The target was a DUF5397 family protein from Sphingomonas: MASAAKRSEGEMVDMGTLVGTFRRFGLVGPPYEVLGPVAPAAGAEPRMRIRLLETGEETDYALAQLLLDPSED

The starting binder was a nanobody of 122 residues: EVQLLESGGGEVQPGGSLRLSCAASGFTIGNDIMSWYRQAPGKQREWVSVITDIGLIAYAESVKGRFTISRDNAKNTLYLQMSSLRAEDTAVYYCTSKAYNRIYGTIEGEYWGQGTLVTVKP

This is the structural model for those sequences.
Amino acid sequence: MASAAKRSEGEMVDMGTLVGTFRRFGLVGPPYEVLGPVAPAAGAEPRMRIRLLETGEETDYALAQLLLDPSED
Amino acid sequence: EVQLLESGGGEVQPGGSLRLSCAASGFTIGNDIMSWYRQAPGKQREWVSVITDIGLIAYAESVKGRFTISRDNAKNTLYLQMSSLRAEDTAVYYCTSKAYNRIYGTIEGEYWGQGTLVTVKP
Repeated sequence: MASAAKRSEGEMVDMGTLVGTFRRFGLVGPPYEVLGPVAPAAGAEPRMRIRLLETGEETDYALAQLLLDPSED
Repeated sequence: EVQLLESGGGEVQPGGSLRLSCAASGFTIGNDIMSWYRQAPGKQREWVSVITDIGLIAYAESVKGRFTISRDNAKNTLYLQMSSLRAEDTAVYYCTSKAYNRIYGTIEGEYWGQGTLVTVKP
């Protein structure tokens, strides 16, 4: 499907569709798996729980950074 | 000098609408992650919405369907269109900016405006 032609500004993200996907920290960083949303902390932007593939370590990661990180195929 | 200046706050009746603006100077907003936060008196600050530098958006559940974040890169301005306002939306609203480093996936800077007050009358 050619739905990737999102030239409209402001495409809304459904966090559920991110679960189970793989990304990496920027262009050169290690890959991780997206596990699911976490409850927001006061004053914090929304975060997703991720698993670092190289270590198995889980941590919380800001949604906005996650969305900008490249997909890992 | 980097500055974010919010405007458009005021008093409004329940069910009403307001549009907040956040004028940026000293940097180009099209390259940053832009967010709105709010803080009601006596409460913790809460995230409202974000728009990324590639135009992807997310909202807090409490405002989804009622608030719309947008930006105008030519005017270097972020917006928050608020509709169906409720008493619990009364707060000082802040816009924020974060610079994302595409190589390492890190945040290199974070800036906050001084805020604009929105009061929804009972």

Residues are numbered sequentially along each chain, not by an antibody scheme. All structures and outcomes were computed, and none came from a binding experiment.

The site centred on a target helix bearing A64, Q65, L67 and L68, which all three CDRs touched. CDR2 also formed backbone hydrogen bonds with the target loop at E11 and V13, and CDR3 did the same at L27 and V28. A third target loop, A44 to P46, met binder W47 and K98. Every swap below was made in the binder and judged against the working design, the best obtained up to that point.

The first design combined V50I, I54L and Y100V and was predicted to bind far worse. Valine still touched target L68 but lacked the hydroxyl needed for tyrosine's hydrogen bond to D69. Binder I50 gained packing against target A64, while L54 lost L68 and the pose shifted.

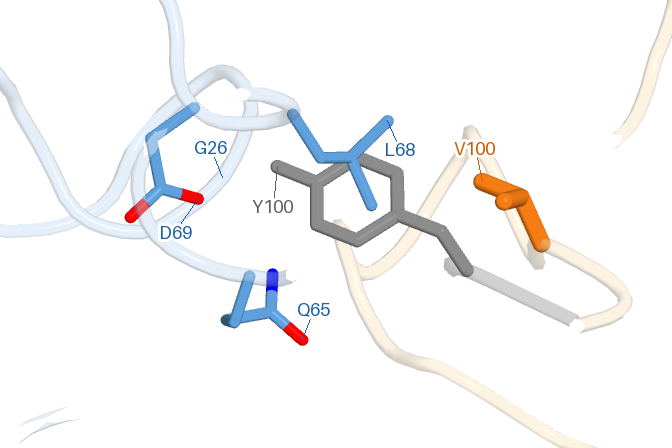
Y100V near target Q65, L68 and D69, with the old side chain gray, the new one orange and target residues blue. Throughout, dashed lines are the polar contacts of just the one model drawn; only those that persist from model to model count as bonds in the text.

Together, I54Y, I57Q and G105M were predicted to diminish binding greatly. The original residues had engaged the target's helix and its E11 loop, but the variant could not be placed reliably, so its contacts offered no explanation.

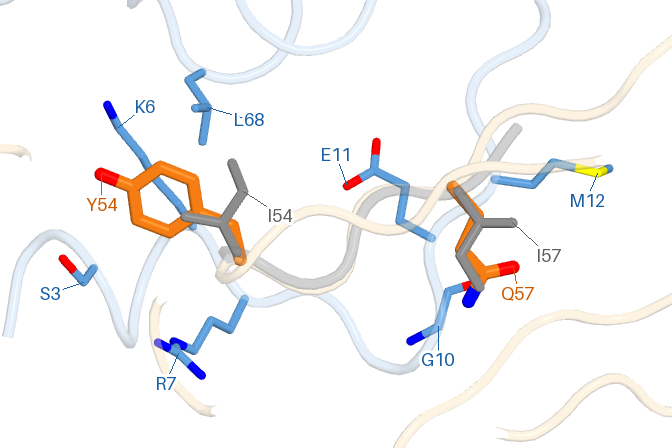
I57Q and I54Y with target G10, E11, M12 and L68.

With V50A, I51R and G105Y, the nanobody was predicted to bind worse. The backbone of binder G105 had hydrogen-bonded to target Y61 and Q65, whereas tyrosine lay against F25, G29 and P30, perhaps a poor exchange. Binder A50 made no lasting contact, and R51 only grazed target R7 to G10.

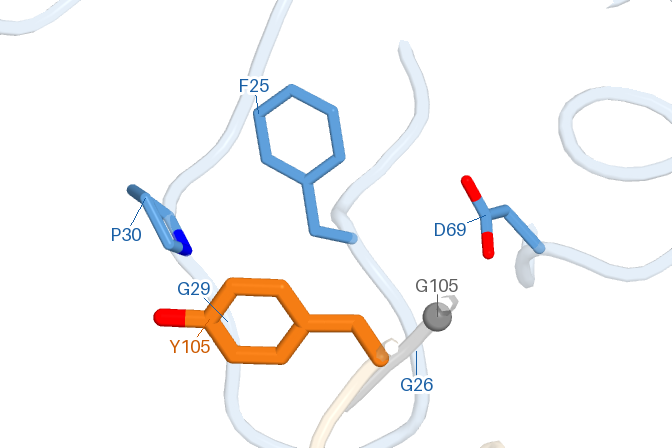
G105Y beside target F25, G29 and P30.

The pair L56I and Y100H was predicted to diminish binding. Binder L56 had reached target E11, V13 and L67, but isoleucine, which branches nearer the backbone, kept only L67. Histidine stayed on target L68 without bonding to D69. Either loss could have mattered.

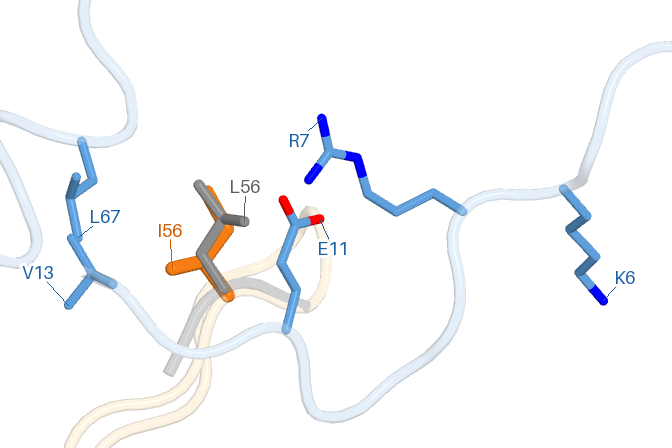
L56I among target E11, V13 and L67.

A design carrying Y100M and R102V was predicted to bind worse. Methionine rested on target Q65 and L68 but gave up the hydrogen bond to D69. Valine preserved the backbone bond to target L27, though not the packing that the longer arginine had supplied.

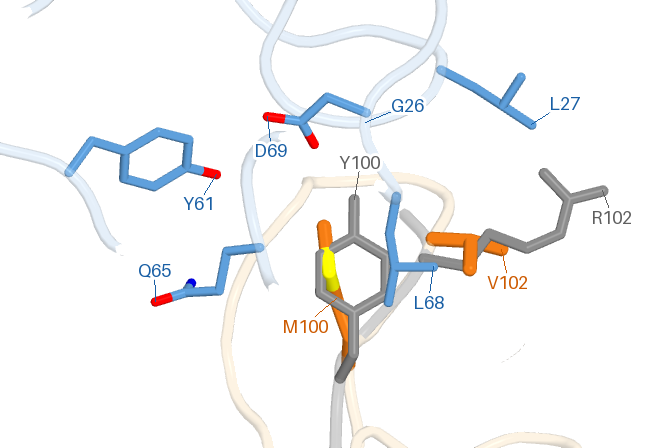
Y100M and R102V with target L27, Q65, L68 and D69.

The swaps I33L, I57L and Y100W were predicted to leave binding about the same, and were not kept. Binder L33 retained target A64 and L68, and L57 added packing on E11 and M12. Tryptophan held L68 but lost the D69 bond, suggesting that a large aromatic ring, or gains elsewhere, could offset that loss.

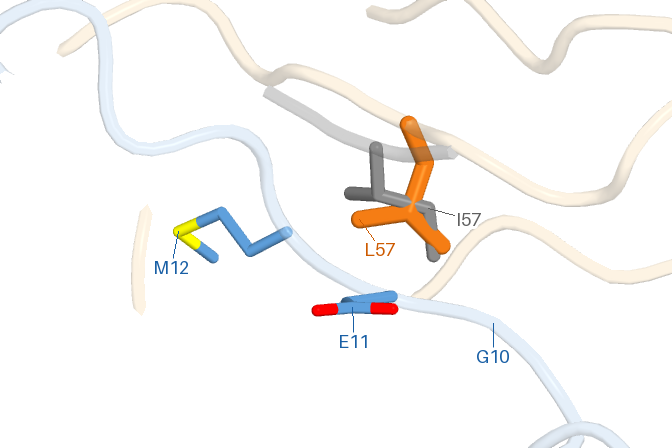
I57L alongside target G10, E11 and M12.

Combining I57M with G105R was predicted to diminish binding. Methionine made the same contacts as leucine had in the previous design, which cast suspicion on position 105. Arginine there touched target F25 and bonded to Y61, but the link to Q65 disappeared, as did the bond from binder Y100 to target D69.

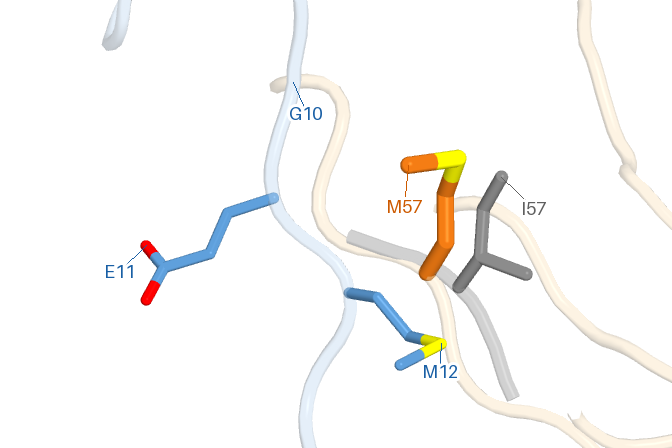
I57M alongside target G10, E11 and M12.

G105E alone was predicted to diminish binding severely. No dependable pose emerged, so the cause could only be inferred. Glutamate may have crowded the spot where glycine brought its backbone up to target Y61 and Q65, and its charge may have been repelled by nearby D69.

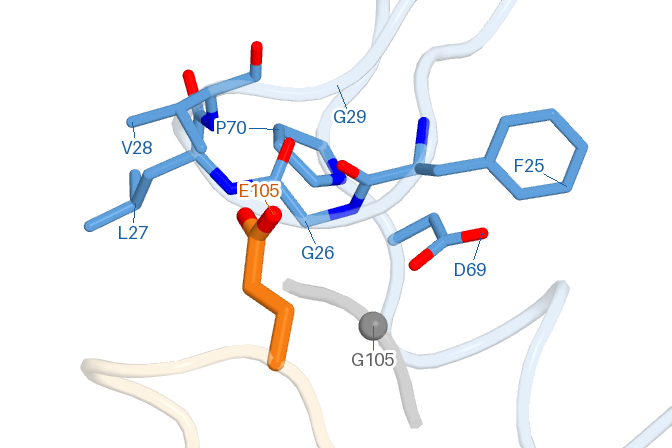
G105E laid onto the earlier design's pose, near target F25, L27, V28 and D69.

The design with I54L, R102L and I107H was predicted to bind much worse. Binder L54 traded packing on target L68 for a backbone bond to S8. L102 and H107 kept their target partners, L27 and Q65, but binder G105 lost its bond to Q65. Both designs containing I54L thus lost an L68 contact and fared badly, although neither isolated that swap.

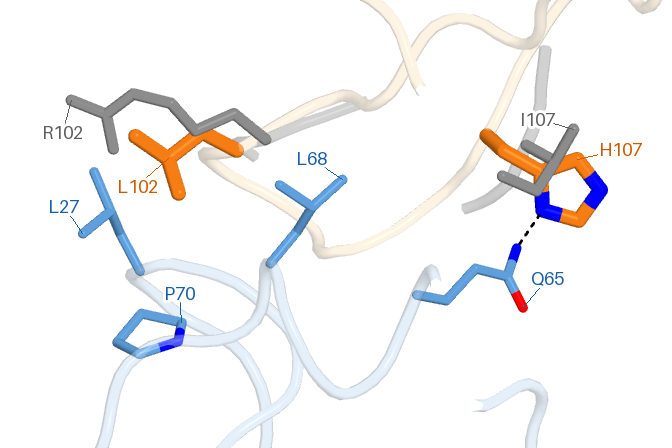
R102L and I107H with target L27, Q65 and L68.

T52Y and K98H together were predicted to diminish binding sharply. Histidine, shorter than lysine and mostly uncharged, lost the salt bridge to target E45. Tyrosine met target P46 instead of A64, and the nanobody adopted a different pose, possibly because the ring fitted poorly against the helix.

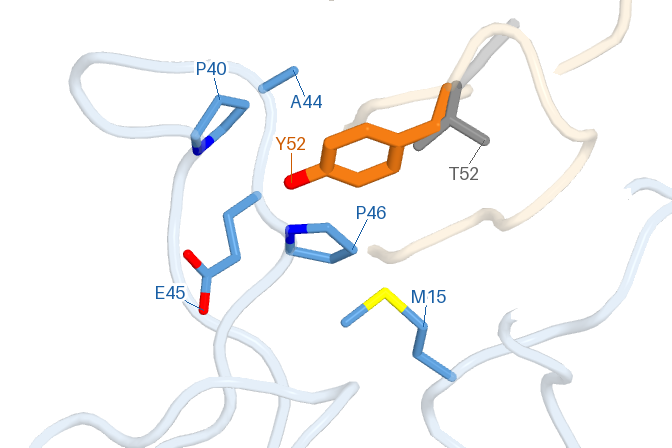
T52Y near target A44, E45 and P46, with the old binder laid onto the new pose.

The single swap I57A was predicted to boost binding, and this became the working design. Alanine kept the contact with target G10 and both backbone bonds to E11 and V13, which evidently needed no large side chain. Binder I33, I51 and T68 gained contacts with target Q65, G10 and E9, respectively, while D53 and R102 lost some packing. A small resettling of the interface may have explained the gain.

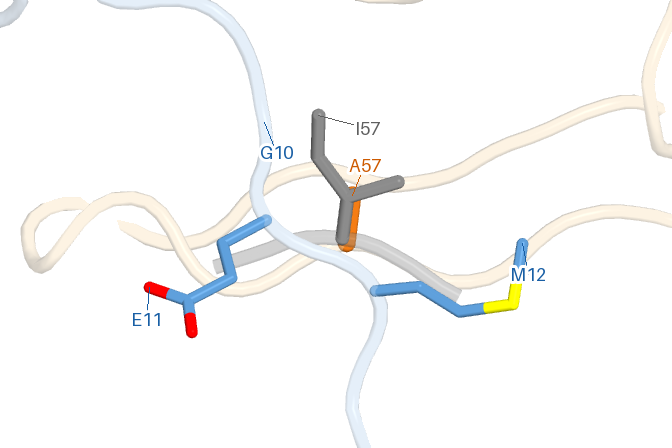
I57A alongside target G10, E11 and M12.

With T52V and A99E added, the design was predicted to bind better, and both swaps were carried forward. Valine touched target A64, L67 and L68, as threonine had in the working design, and position 99 made no lasting contact before or after. The contacts therefore did not explain the result. Replacing a hydroxyl with a methyl group plausibly suited this nonpolar patch, but A99E may also have contributed.

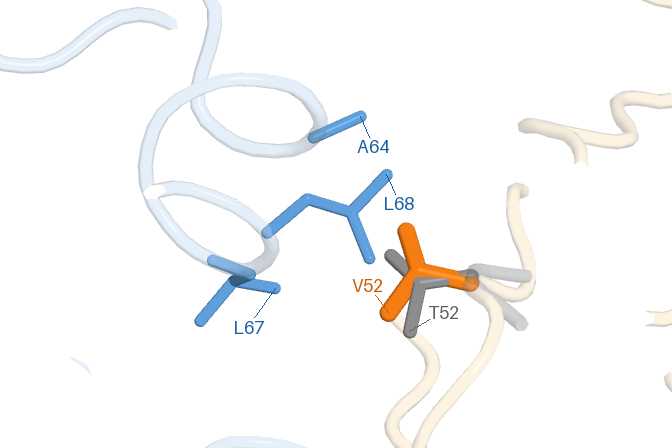
T52V facing target A64, L67 and L68.

The combination of D53G, L56G and Y100E was predicted to diminish binding. Glycine at 56 gave up leucine's packing on target E11 and L67. Glutamate at 100 still touched target L68 but set a negative charge beside D69, where there had been a hydrogen bond. Position 53 remained marginal to the interface.

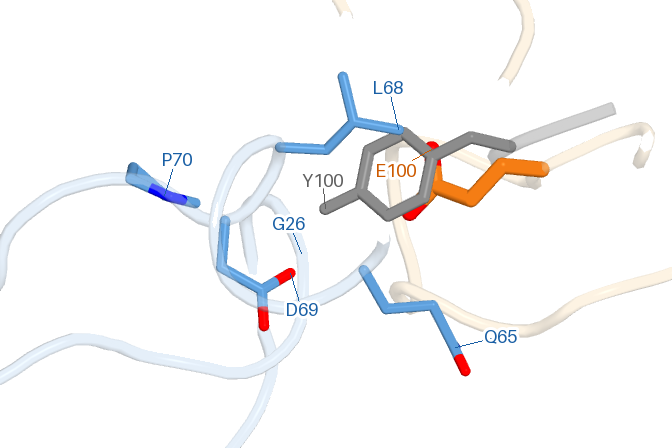
Y100E near target Q65, L68 and D69.

A design bearing I33W, R102A and I107N was predicted to bind worse. Tryptophan met the same helix residues as isoleucine, so its bulk brought no new partner, and alanine kept the backbone bond to target L27. The clearest loss was at binder position 107, where polar asparagine only brushed target Q65.

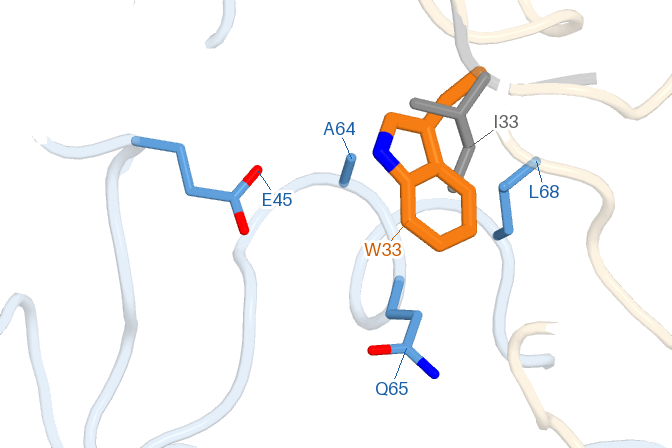
I33W with target E45, A64, Q65 and L68.

Introducing V52F and I103H was predicted to diminish binding greatly. Phenylalanine reached target V13 and L63 but left L68, while histidine retained the backbone bonds to L27 and V28. Crowding at 52, or a more polar side chain against target V28, could have been responsible, but the contacts hardly accounted for so large an effect.

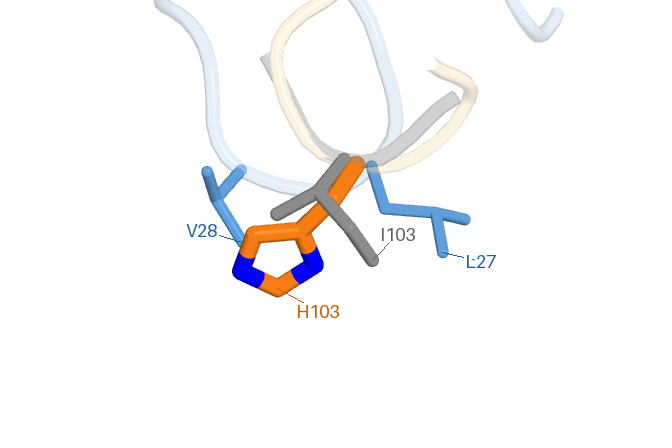
I103H beside target L27 and V28.

The design combining D53S, A57I and R102P was predicted to bind better and became the working design. The restored isoleucine lay against target G10, E11 and M12, while serine, like aspartate, only skimmed L68. Proline kept the backbone bond to target L27 and may have stiffened CDR3. Elsewhere, binder R71 gained a salt bridge to target E9, and binder G55 a backbone bond to G10. No swap could be credited alone, particularly as alanine had earlier outperformed isoleucine at 57.

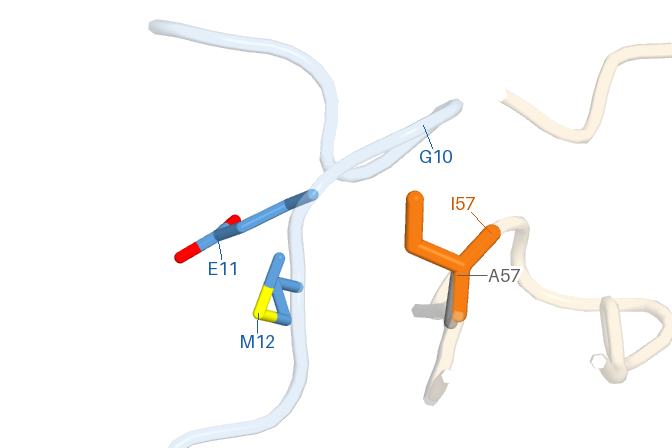
A57I alongside target G10, E11 and M12.

With I33F and G105T, the nanobody was predicted to bind far worse. Phenylalanine preserved the contacts with target A64 and L68. Threonine leaned on target F25 and forfeited the backbone bonds to Y61 and Q65, again suggesting little room for a side chain at 105.

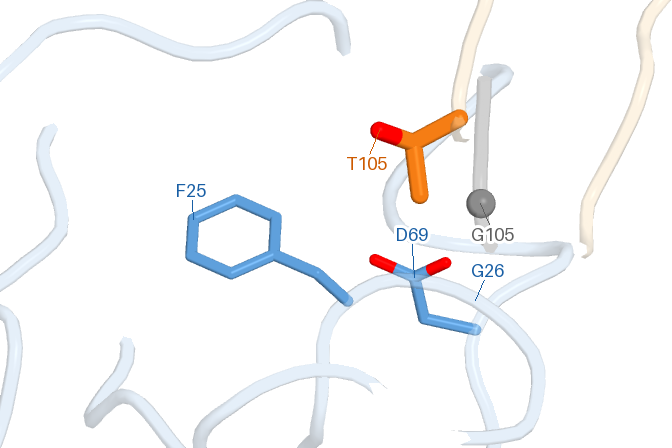
G105T near target F25, G26 and D69.

The best design overall carried T52V, D53S, A99E and R102P, with position 57 back at isoleucine, and was predicted to bind far better than the start. Its interface was modelled with confidence, and its sequence was: EVQLLESGGGEVQPGGSLRLSCAASGFTIGNDIMSWYRQAPGKQREWVSVIVSIGLIAYAESVKGRFTISRDNAKNTLYLQMSSLRAEDTAVYYCTSKEYNPIYGTIEGEYWGQGTLVTVKP

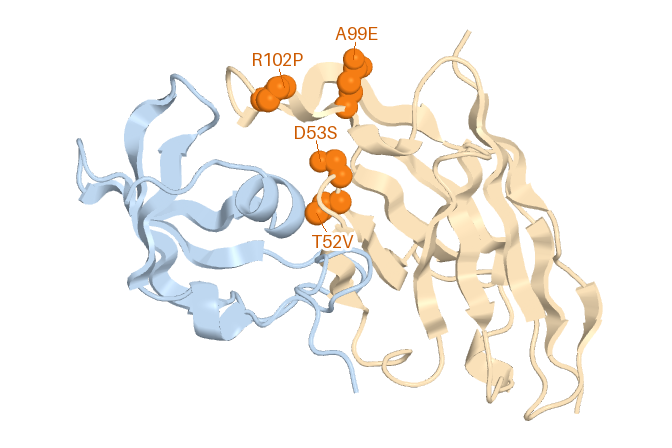
The final complex, with the target pale blue, the binder pale orange and the side chains that differ from the start as orange spheres.

Overall, the predictions favored a binder that covered the target helix with moderately sized nonpolar side chains, namely I33, V52, I54, L56 and I107, and held the flanking loops through its backbone. Binder position 57 paired with target E11 and V13 as either alanine or isoleucine, while P102 and I103 paired with the target loop at L27 and V28. Glycine was favored at binder position 105, where its backbone could bond to target Y61 and Q65; every design that replaced it was predicted to bind worse. Position 100 appeared to suit a large aromatic residue, with tyrosine both covering target L68 and bonding to D69. At the margins, binder W47 rested on target A44 to P46, and binder K98 and R71 offered positive charges to E45 and E9.

The predictions argued against any side chain at binder position 105, acidic residues near target D69, aromatic bulk at binder positions 33 and 52, loss of leucine's reach at 56, and polar replacements at 103 and 107. Apart from G105E, these cautions came from swaps made in combination and remained inferences.